Designing a nanobody against a DUF4143 domain-containing protein

A tyrosine on a β-strand presents its broad aromatic ring at the heart of this site, on a DUF4143 domain-containing protein from Pseudomonadota. The binder is a nanobody of 126 residues. All structures here are computed, and effects on binding are judged from those models rather than measured.

Target sequence: MIENLLVCASTKAQGYFYRTSGGAEIDLLLSWPDGSLWAIEIKRSLSPKLERGFHAACADLAPTRKFVVYPGAERYRLAADIEAISLEDMATELVAATS

Starting nanobody: QVQLQESGGGLVQAGGSLRLSCAASGSTFKPFMMGWYRQAPGKEREFVAGIFSNGATQYADSVKGRFTISRDNAKNTVYLQMNSLKPEDTAVYYCAVVYITGYDSYYGRYYLEIYWGQGTQVTVSS

Co-folded model of the target and the binder:
Amino acid sequence: MIENLLVCASTKAQGYFYRTSGGAEIDLLLSWPDGSLWAIEIKRSLSPKLERGFHAACADLAPTRKFVVYPGAERYRLAADIEAISLEDMATELVAATS
Amino acid sequence: QVQLQESGGGLVQAGGSLRLSCAASGSTFKPFMMGWYRQAPGKEREFVAGIFSNGATQYADSVKGRFTISRDNAKNTVYLQMNSLKPEDTAVYYCAVVYITGYDSYYGRYYLEIYWGQGTQVTVSS
Repeated sequence: MIENLLVCASTKAQGYFYRTSGGAEIDLLLSWPDGSLWAIEIKRSLSPKLERGFHAACADLAPTRKFVVYPGAERYRLAADIEAISLEDMATELVAATS
Repeated sequence: QVQLQESGGGLVQAGGSLRLSCAASGSTFKPFMMGWYRQAPGKEREFVAGIFSNGATQYADSVKGRFTISRDNAKNTVYLQMNSLKPEDTAVYYCAVVYITGYDSYYGRYYLEIYWGQGTQVTVSS
């Protein structure tokens, strides 16, 4: 999954993993040339829930967009500034961002 | 050993200006971002401004147009110019640096780690 997303973004963005000893974590952080940061969390559940570690990491890095990639097909707002999204739709979003 | 030395805080009247400085030393890691954060009494620490290694910048909405982040690469120092200060800007301001500390060949991505300064007090009186 992460490798597929990195390939979709690879012409414009660089991929990172962020983790602290205190449990803050972002599975995939994409850094764009304009300084935008996209935080992408990957969940295996059809009813994804965000963990404290993701919120803590976002407080540290202040990403400009936040996504949770999950196995469901529906794209919806999981929280005010966080979207739940399928792998296919995430890949489409990344391809559009690099064009 | 990473060390961050902040300076430039103090007491200023509303409408005034301050310039914060933060010098980073003690690391051979490549910087990803240097930034400023602040924490007011009874509140959580919040992002203020960041500058990436390519020169791109990001600002919290509350400071856009009033604060400017800049960097002197030769001195490994980041600055925060704070203009039109308001009492709401009163906080301890922290410098942070995010370094690229390794590479995960299994997934093909870089590791990031954040390091924090000790903070400098900014007090804006009405």

Numbering is sequential along each chain, with no antibody scheme applied. The tyrosine is target Y16, and at the start it is surrounded by the binder's F32 in CDR1 and by several CDR3 side chains. The CDR3 backbone hydrogen-bonds to the same strand at target G15 and F17. CDR2 meets the target from P33 to L37, while the framework reaches target D60 and A62. Each trial modifies the baseline, meaning the best design so far, and is compared with it.

Trial 1. How does V98→Y in CDR3 affect the binder's affinity for the target? Prediction: Affinity decreases sharply. The valine rests against L61 in a target helix, whereas the tyrosine variant cannot be placed on the target with confidence. A plausible reading is that the ring is too bulky for this space. V98 stays.

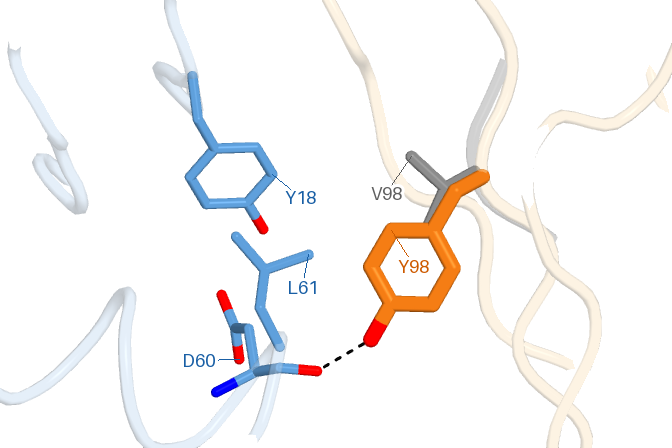
V98→Y beside target Y18, D60 and L61, with the old side chain in gray, the new one in orange and target residues in blue. In every panel, a dashed line is a polar contact in that particular model; the text follows the consensus of the predictions, so the two can differ.

Trial 2. What does Y110→F in CDR3 do to complex formation? Prediction: Complex formation is essentially unaffected. Phenylalanine lies against target Q14 and Y16 just as tyrosine does, and the backbone hydrogen bonds to target G15 and F17 persist. The hydroxyl seems to contribute little. The baseline keeps Y110.

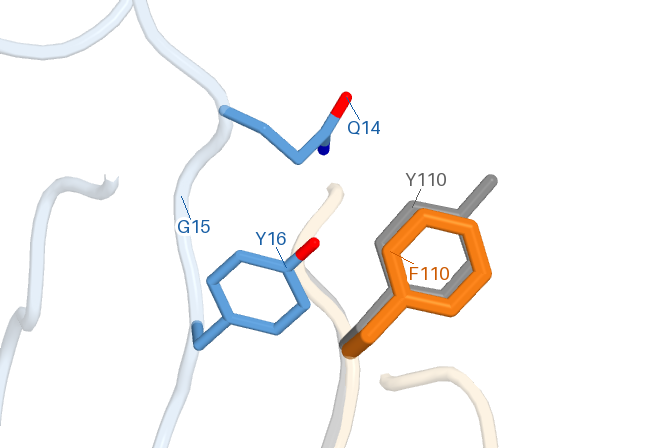
Y110→F with target Q14, G15 and Y16.

Trial 3. Is S105→P in CDR3 worth making? Prediction: Not for binding, where no change is expected. Neither serine nor proline stays in contact with the target. Binder Y110 loses touch with target Q14 at no evident cost, which suggests that this contact is minor. The substitution is not kept.

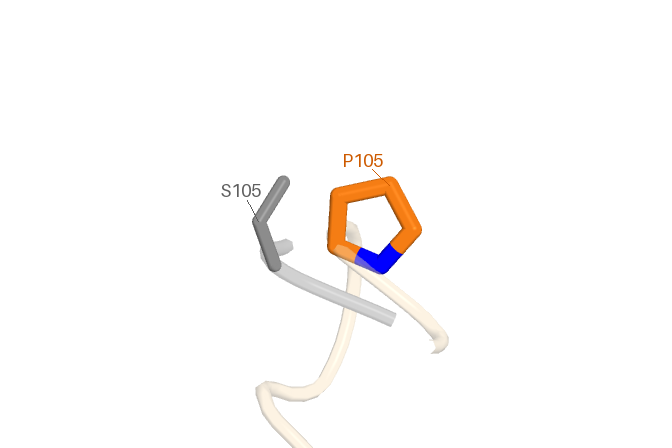
S105→P, with no target residue near enough to be drawn.

Trial 4. Will F32→Y in CDR1, with Y110→E and L112→H in CDR3, let the binder engage the target more strongly? Prediction: No, far less strongly. All three original side chains touch target Y16, and the variant has no reliable bound arrangement. Adding polarity and charge around that ring probably spoils a hydrophobic cluster, though no single substitution can be blamed. All are discarded.

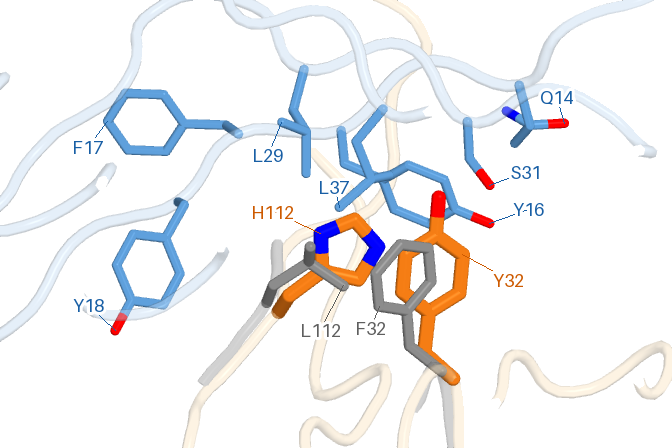
L112→H and F32→Y, laid onto the earlier design's pose, with target Y16, F17, Y18, S31 and L37.

Trial 5. What is the effect of V98→I in CDR3 on affinity? Prediction: There is no discernible effect. Isoleucine preserves the valine's contact with target L61. Set beside the tyrosine of trial 1, this suggests room for an extra aliphatic carbon but not for a large ring. The baseline stands.

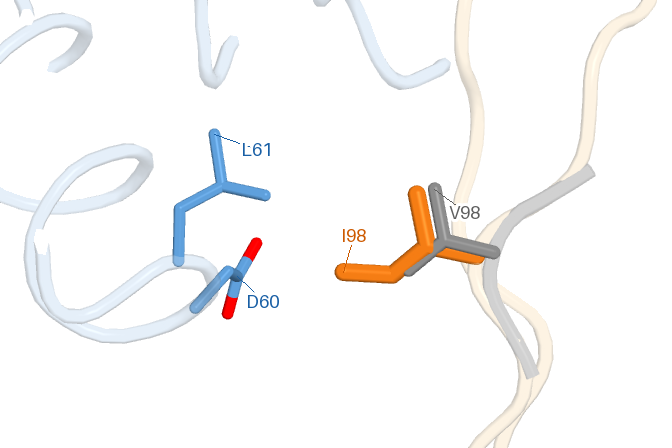
V98→I with target D60 and L61.

Trial 6. How does complex formation respond to Q58→R in CDR2? Prediction: It is favoured. Glutamine touches target G35 and hydrogen-bonds to its backbone. Arginine reaches a target loop instead, bonding to the backbone of A62 and lying against A62 and T64. Its length and its hydrogen-bond donors probably suit the exposed carbonyls there. Binder F52 and A56 give up contacts with target G35 and D34, respectively. R58 enters the baseline.

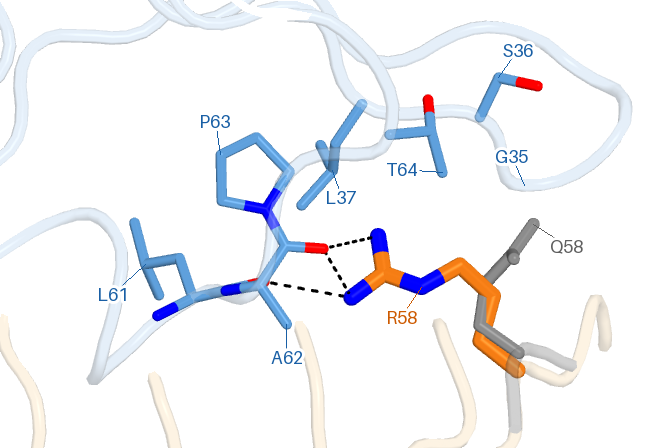
Q58→R with target G35, L37, A62, P63 and T64.

Trial 7. Are I100→V, Y107→F and Y110→P, all in CDR3, worth making together? Prediction: Not for binding, which is expected to stay about level. V100 now only grazes target Y16, and F107 leaves target I2 and scarcely reaches E3. Proline, which has no amide hydrogen, loses the backbone bond to target G15 and the contact with Q14, but still meets Y16 and bonds to F17. Elsewhere, CDR2 regains target D34 and G35 while binder F32 loses target L29, so gains and losses may cancel. None is retained.

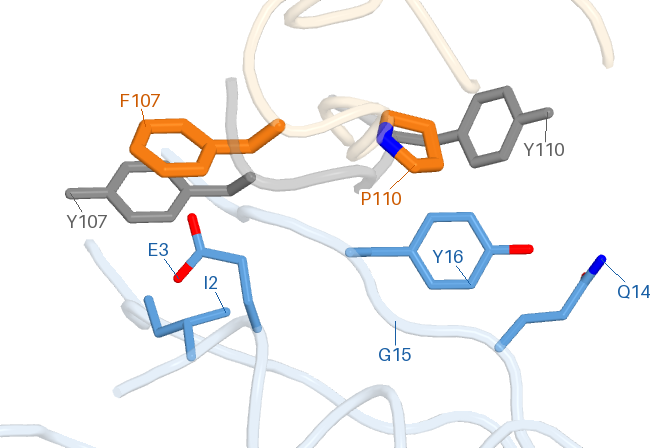
Y110→P and Y107→F with target I2, E3, Q14, G15 and Y16.

Trial 8. Will F52→L in CDR2 strengthen the binder's hold on the target? Prediction: Yes, the modelled hold is stronger. Phenylalanine leans on target L37, whereas leucine sits against target G35. Binder R58 picks up the contact with target L37 and releases T64. The two binder side chains may share this surface more comfortably, although the exchange of contacts does not clearly explain the gain. L52 joins R58 in the baseline.

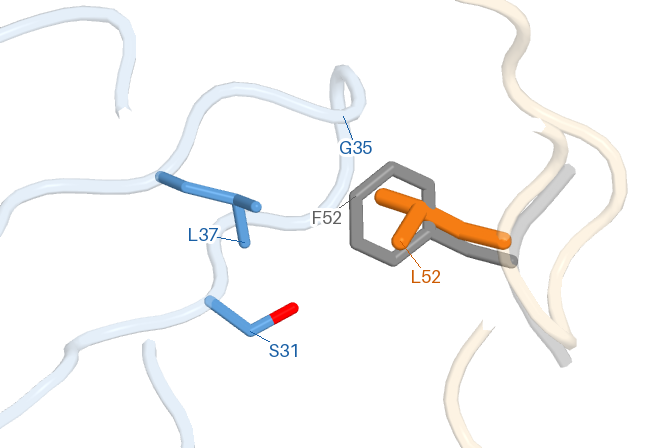
F52→L with target S31, G35 and L37.

Trial 9. How do A56→P and R58→K in CDR2, with V98→E in CDR3, affect affinity? Prediction: Affinity decreases greatly. In the baseline, A56 brushes target D34 and G35, R58 bonds to the backbone of target L61 and A62, and V98 touches target L61. The variant gives no dependable complex to compare. A carboxylate beside that leucine is a likely liability, but the shorter lysine or the rigid proline could also contribute. The set is dropped.

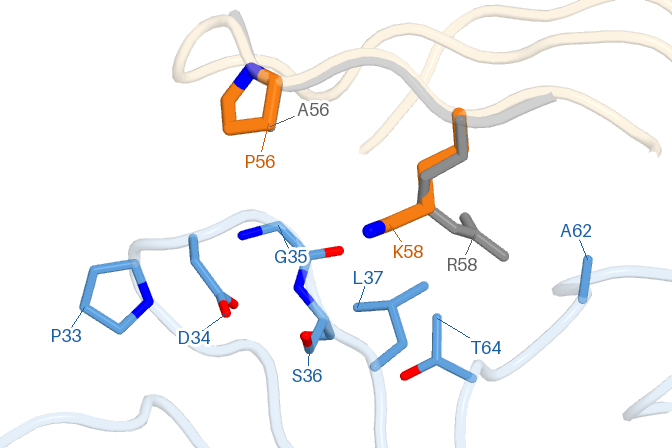
R58→K and A56→P, laid onto the earlier design's pose, with target D34, G35, L37, A62 and T64.

Trial 10. What does Y107→L in CDR3 mean for complex formation? Prediction: It is left about the same. Tyrosine contacts target I2 and E3, while leucine keeps only E3. Neither the ring nor its reach to target I2 appears important here. Y107 remains.

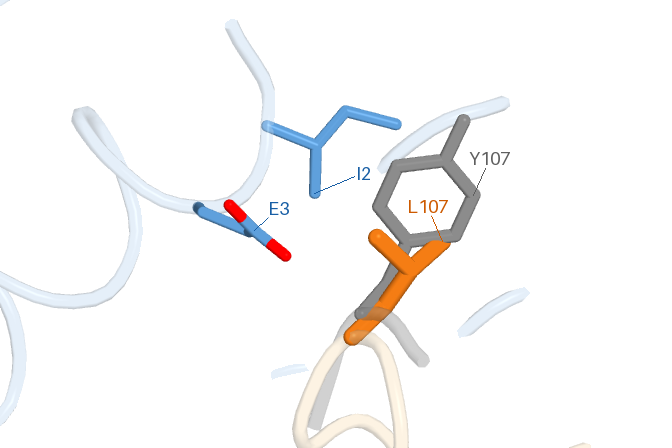
Y107→L with target I2 and E3.

Trial 11. Is F32→I in CDR1 worthwhile? Prediction: Probably not, as binding is predicted to fall steeply. Phenylalanine spans target Y16, L29, S31 and L37, of which isoleucine retains only Y16. The disturbance spreads: binder I100 loses target Y16, binder Y110 loses its backbone bond to target G15, and binder R58 shifts its packing from target A62 to G35. A short, branched side chain apparently cannot bridge these strands as the flat ring does. F32 stays.

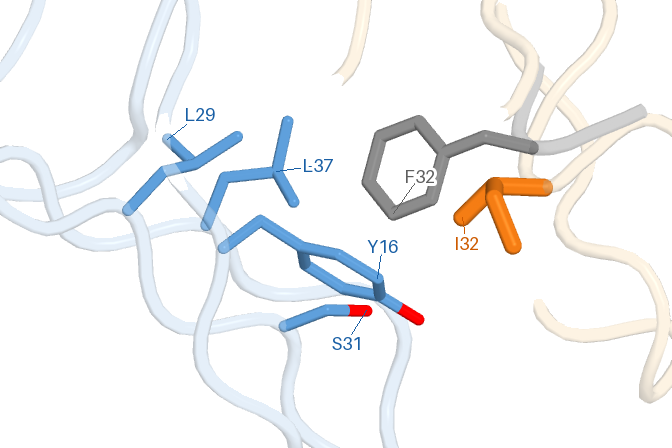
F32→I with target Y16, L29, S31 and L37.

Trial 12. Will R58→L in CDR2, with R109→H and Y111→S in CDR3, make the binder engage more strongly? Prediction: No, less strongly. Leucine cannot make arginine's side-chain hydrogen bonds to target L61 and A62, and it merely skims that region. H109 keeps target Y16 and F17 and adds G15, but loses I2 and the bond to the backbone of D27. S111 hardly reaches target F17, against which the tyrosine rests. Any of these losses could matter, and the baseline is unchanged.

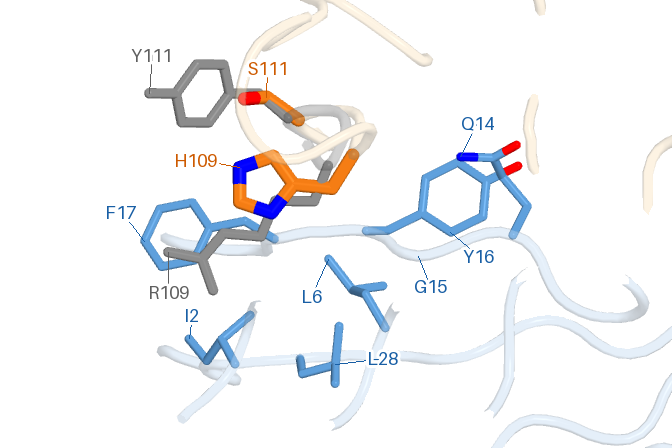
R109→H and Y111→S with target I2, G15, Y16 and F17.

Trial 13. With L52 and R58 now in the binder, how does Y110→F affect affinity? Prediction: It has no discernible effect. The contact with target Y16 and the backbone bonds to G15 and F17 survive, and phenylalanine also touches target Q14. As in trial 2, the hydroxyl looks dispensable. The substitution is not carried forward.

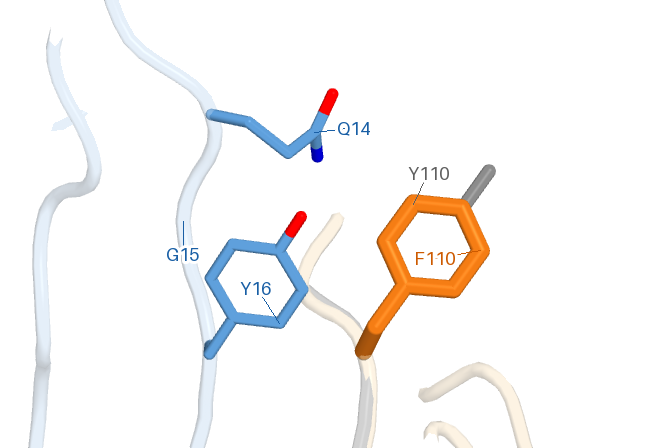
Y110→F beside target Q14, G15 and Y16.

Trial 14. What is the outcome of F32→A in CDR1 for complex formation? Prediction: It is strongly disfavoured. Alanine makes only glancing contact with target Y16 and loses L29, S31 and L37. Binder M33 comes to touch target L37, but binder R58 and L112 stop packing against target A62 and Y18, respectively. Together with the isoleucine result, this points to the F32 ring as an anchor, and the baseline keeps it.

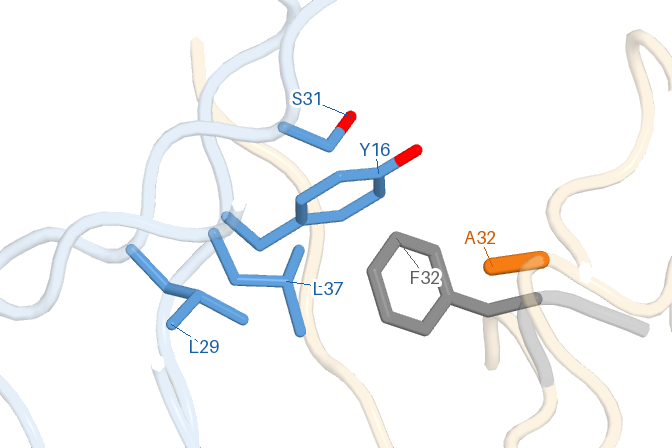
F32→A with target Y16, L29, S31 and L37.

Trial 15. Is I100→V in CDR3 worth making on its own? Prediction: Not for binding, since no change is expected. The shorter side chain all but withdraws from target Y16, as in trial 7. This particular contact with the ring therefore seems peripheral. I100 stays in the baseline.

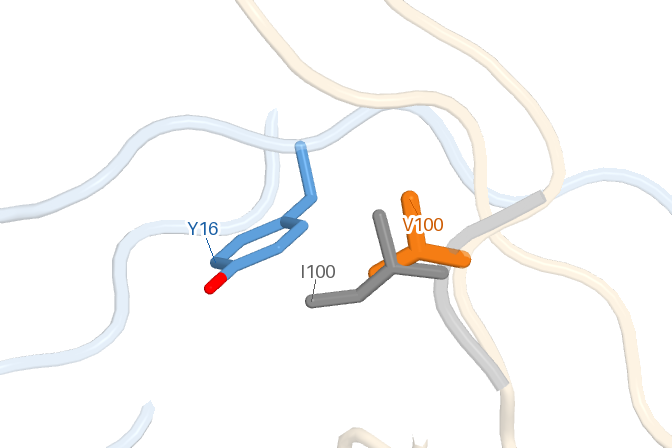
I100→V with target Y16.

Trial 16. Will Y106→W in CDR3 let the binder grip the target more strongly? Prediction: No, about as strongly. Both side chains only brush target E3, so the larger ring finds no new surface to cover. The substitution is set aside.

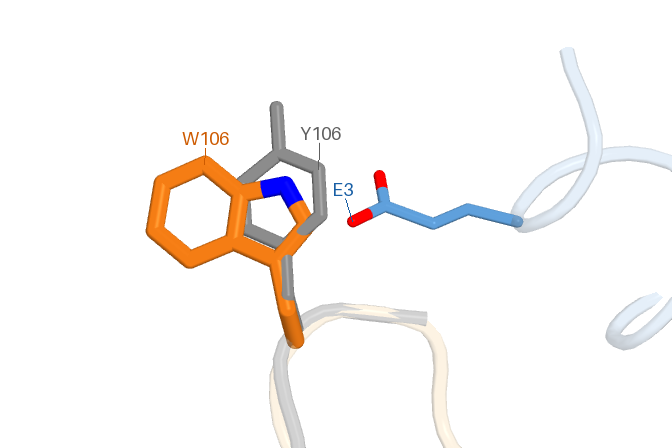
Y106→W with target E3.

Trial 17. What happens to affinity with R58→I in CDR2 plus Y110→L and L112→M in CDR3? Prediction: Affinity drops by a large margin. I58 touches target L37 but loses the contact with A62 and the bonds to L61 and A62. L110 still meets target Y16, and M112 meets Y16 and Y18, yet their backbone pairing with the target strand disappears. Binder N54 also loses its bond to target P33, and new contacts from binder E113 to target T20 and S21 do not compensate. The missing hydrogen bonds are a likely cause, though the substitutions' shares cannot be separated. None is kept.

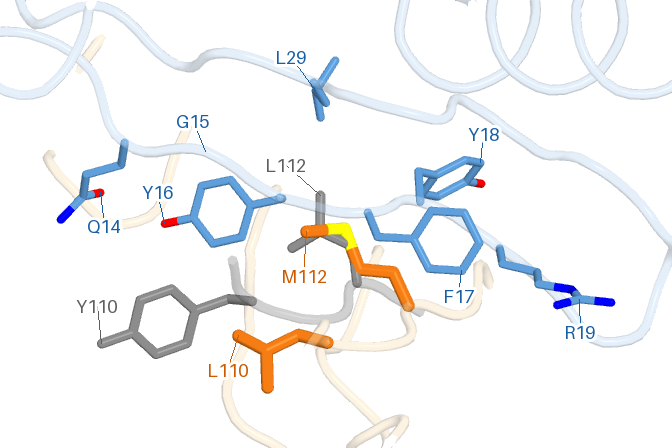
L112→M and Y110→L with target G15, Y16, F17 and Y18.

Trial 18. How does L112→V in CDR3 bear on complex formation? Prediction: It is disfavoured. Valine keeps leucine's contacts with target Y16 and Y18 and its backbone bond to F17, so the local contacts do not explain the result. Farther away, binder R45 gains a salt bridge to target D60, and binder R58 no longer lies against target A62. Perhaps valine fills the space by the tyrosines less completely. L112 remains.

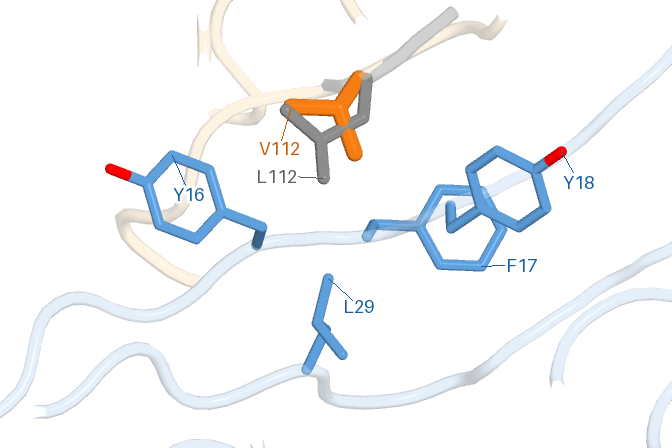
L112→V with target Y16, F17, Y18 and L29.

Trial 19. Are L52→Y and A56→G in CDR2, with Y111→K in CDR3, worth making? Prediction: Probably yes, as a gain in binding is predicted. Where leucine touches target G35, Y52 rests on target L37 and hydrogen-bonds to the backbone of L61 and A62. G56, like alanine, has little contact, and K111 preserves the contact with target F17. Binder N54 trades its bond to target P33 for bonds to S31 and the backbone of W32, and settles against G35, while binder R58 leaves target L37. The tyrosine's new bonds are an attractive explanation, but no variant isolates them. All three substitutions are kept.

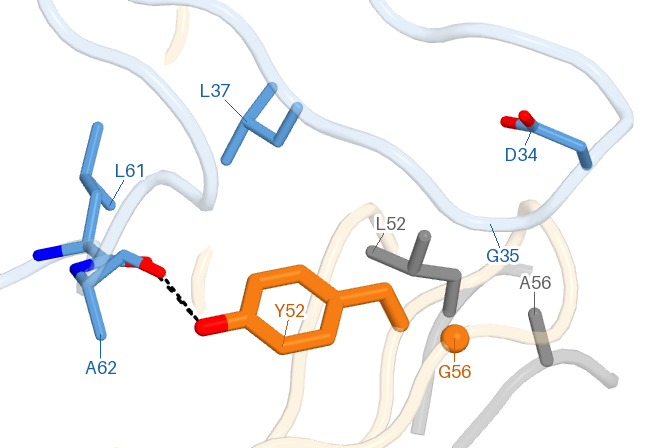
L52→Y and A56→G with target D34, G35, L37, L61 and A62.

The design from trial 19 is the best overall. It differs from the start by F52→Y (by way of leucine), A56→G, Q58→R and Y111→K. It is predicted to bind far better than the starting nanobody, and its interface is modelled with confidence.

Final nanobody: QVQLQESGGGLVQAGGSLRLSCAASGSTFKPFMMGWYRQAPGKEREFVAGIYSNGGTRYADSVKGRFTISRDNAKNTVYLQMNSLKPEDTAVYYCAVVYITGYDSYYGRYKLEIYWGQGTQVTVSS

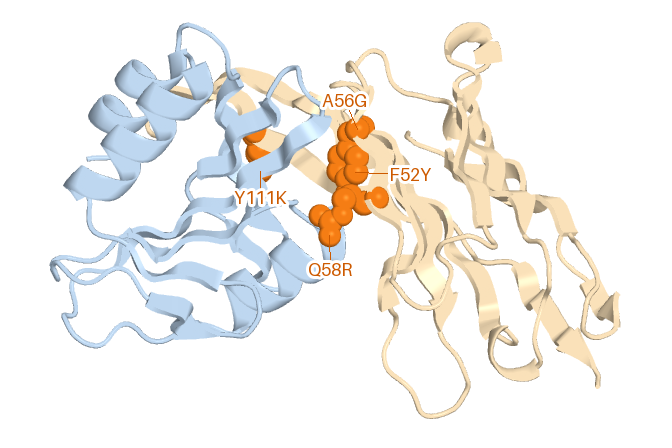
The whole final complex, with the target in pale blue, the binder in pale orange and the side chains that differ from the start as orange spheres.

The predictions favour a binder that surrounds target Y16 with hydrophobic side chains and pairs its CDR3 backbone with that strand, especially at target F17. Binder position 32 does best with phenylalanine, and position 112 prefers leucine to valine. Position 98, facing target L61, suits a modest aliphatic residue such as valine or isoleucine. Binder Y37, F47 and I114 cover target D60 and A62 in both the first and final designs, but their preferences are untested.

The predicted gains all involve CDR2. They favour side chains that can donate hydrogen bonds to the target backbone from L61 to P63: arginine at binder position 58 and, as part of a combination, tyrosine at 52. Binder positions 100, 105, 106, 107 and 110 tolerate the single substitutions tried without gaining from them.

The predictions argue against shrinking binder F32 or L112 and against placing a large ring at position 98. With less certainty, because the evidence comes from combined substitutions, they also discourage replacing binder R58, adding polar or charged groups against target Y16 or the side chain of target L61, and giving up the backbone pairing with target F17.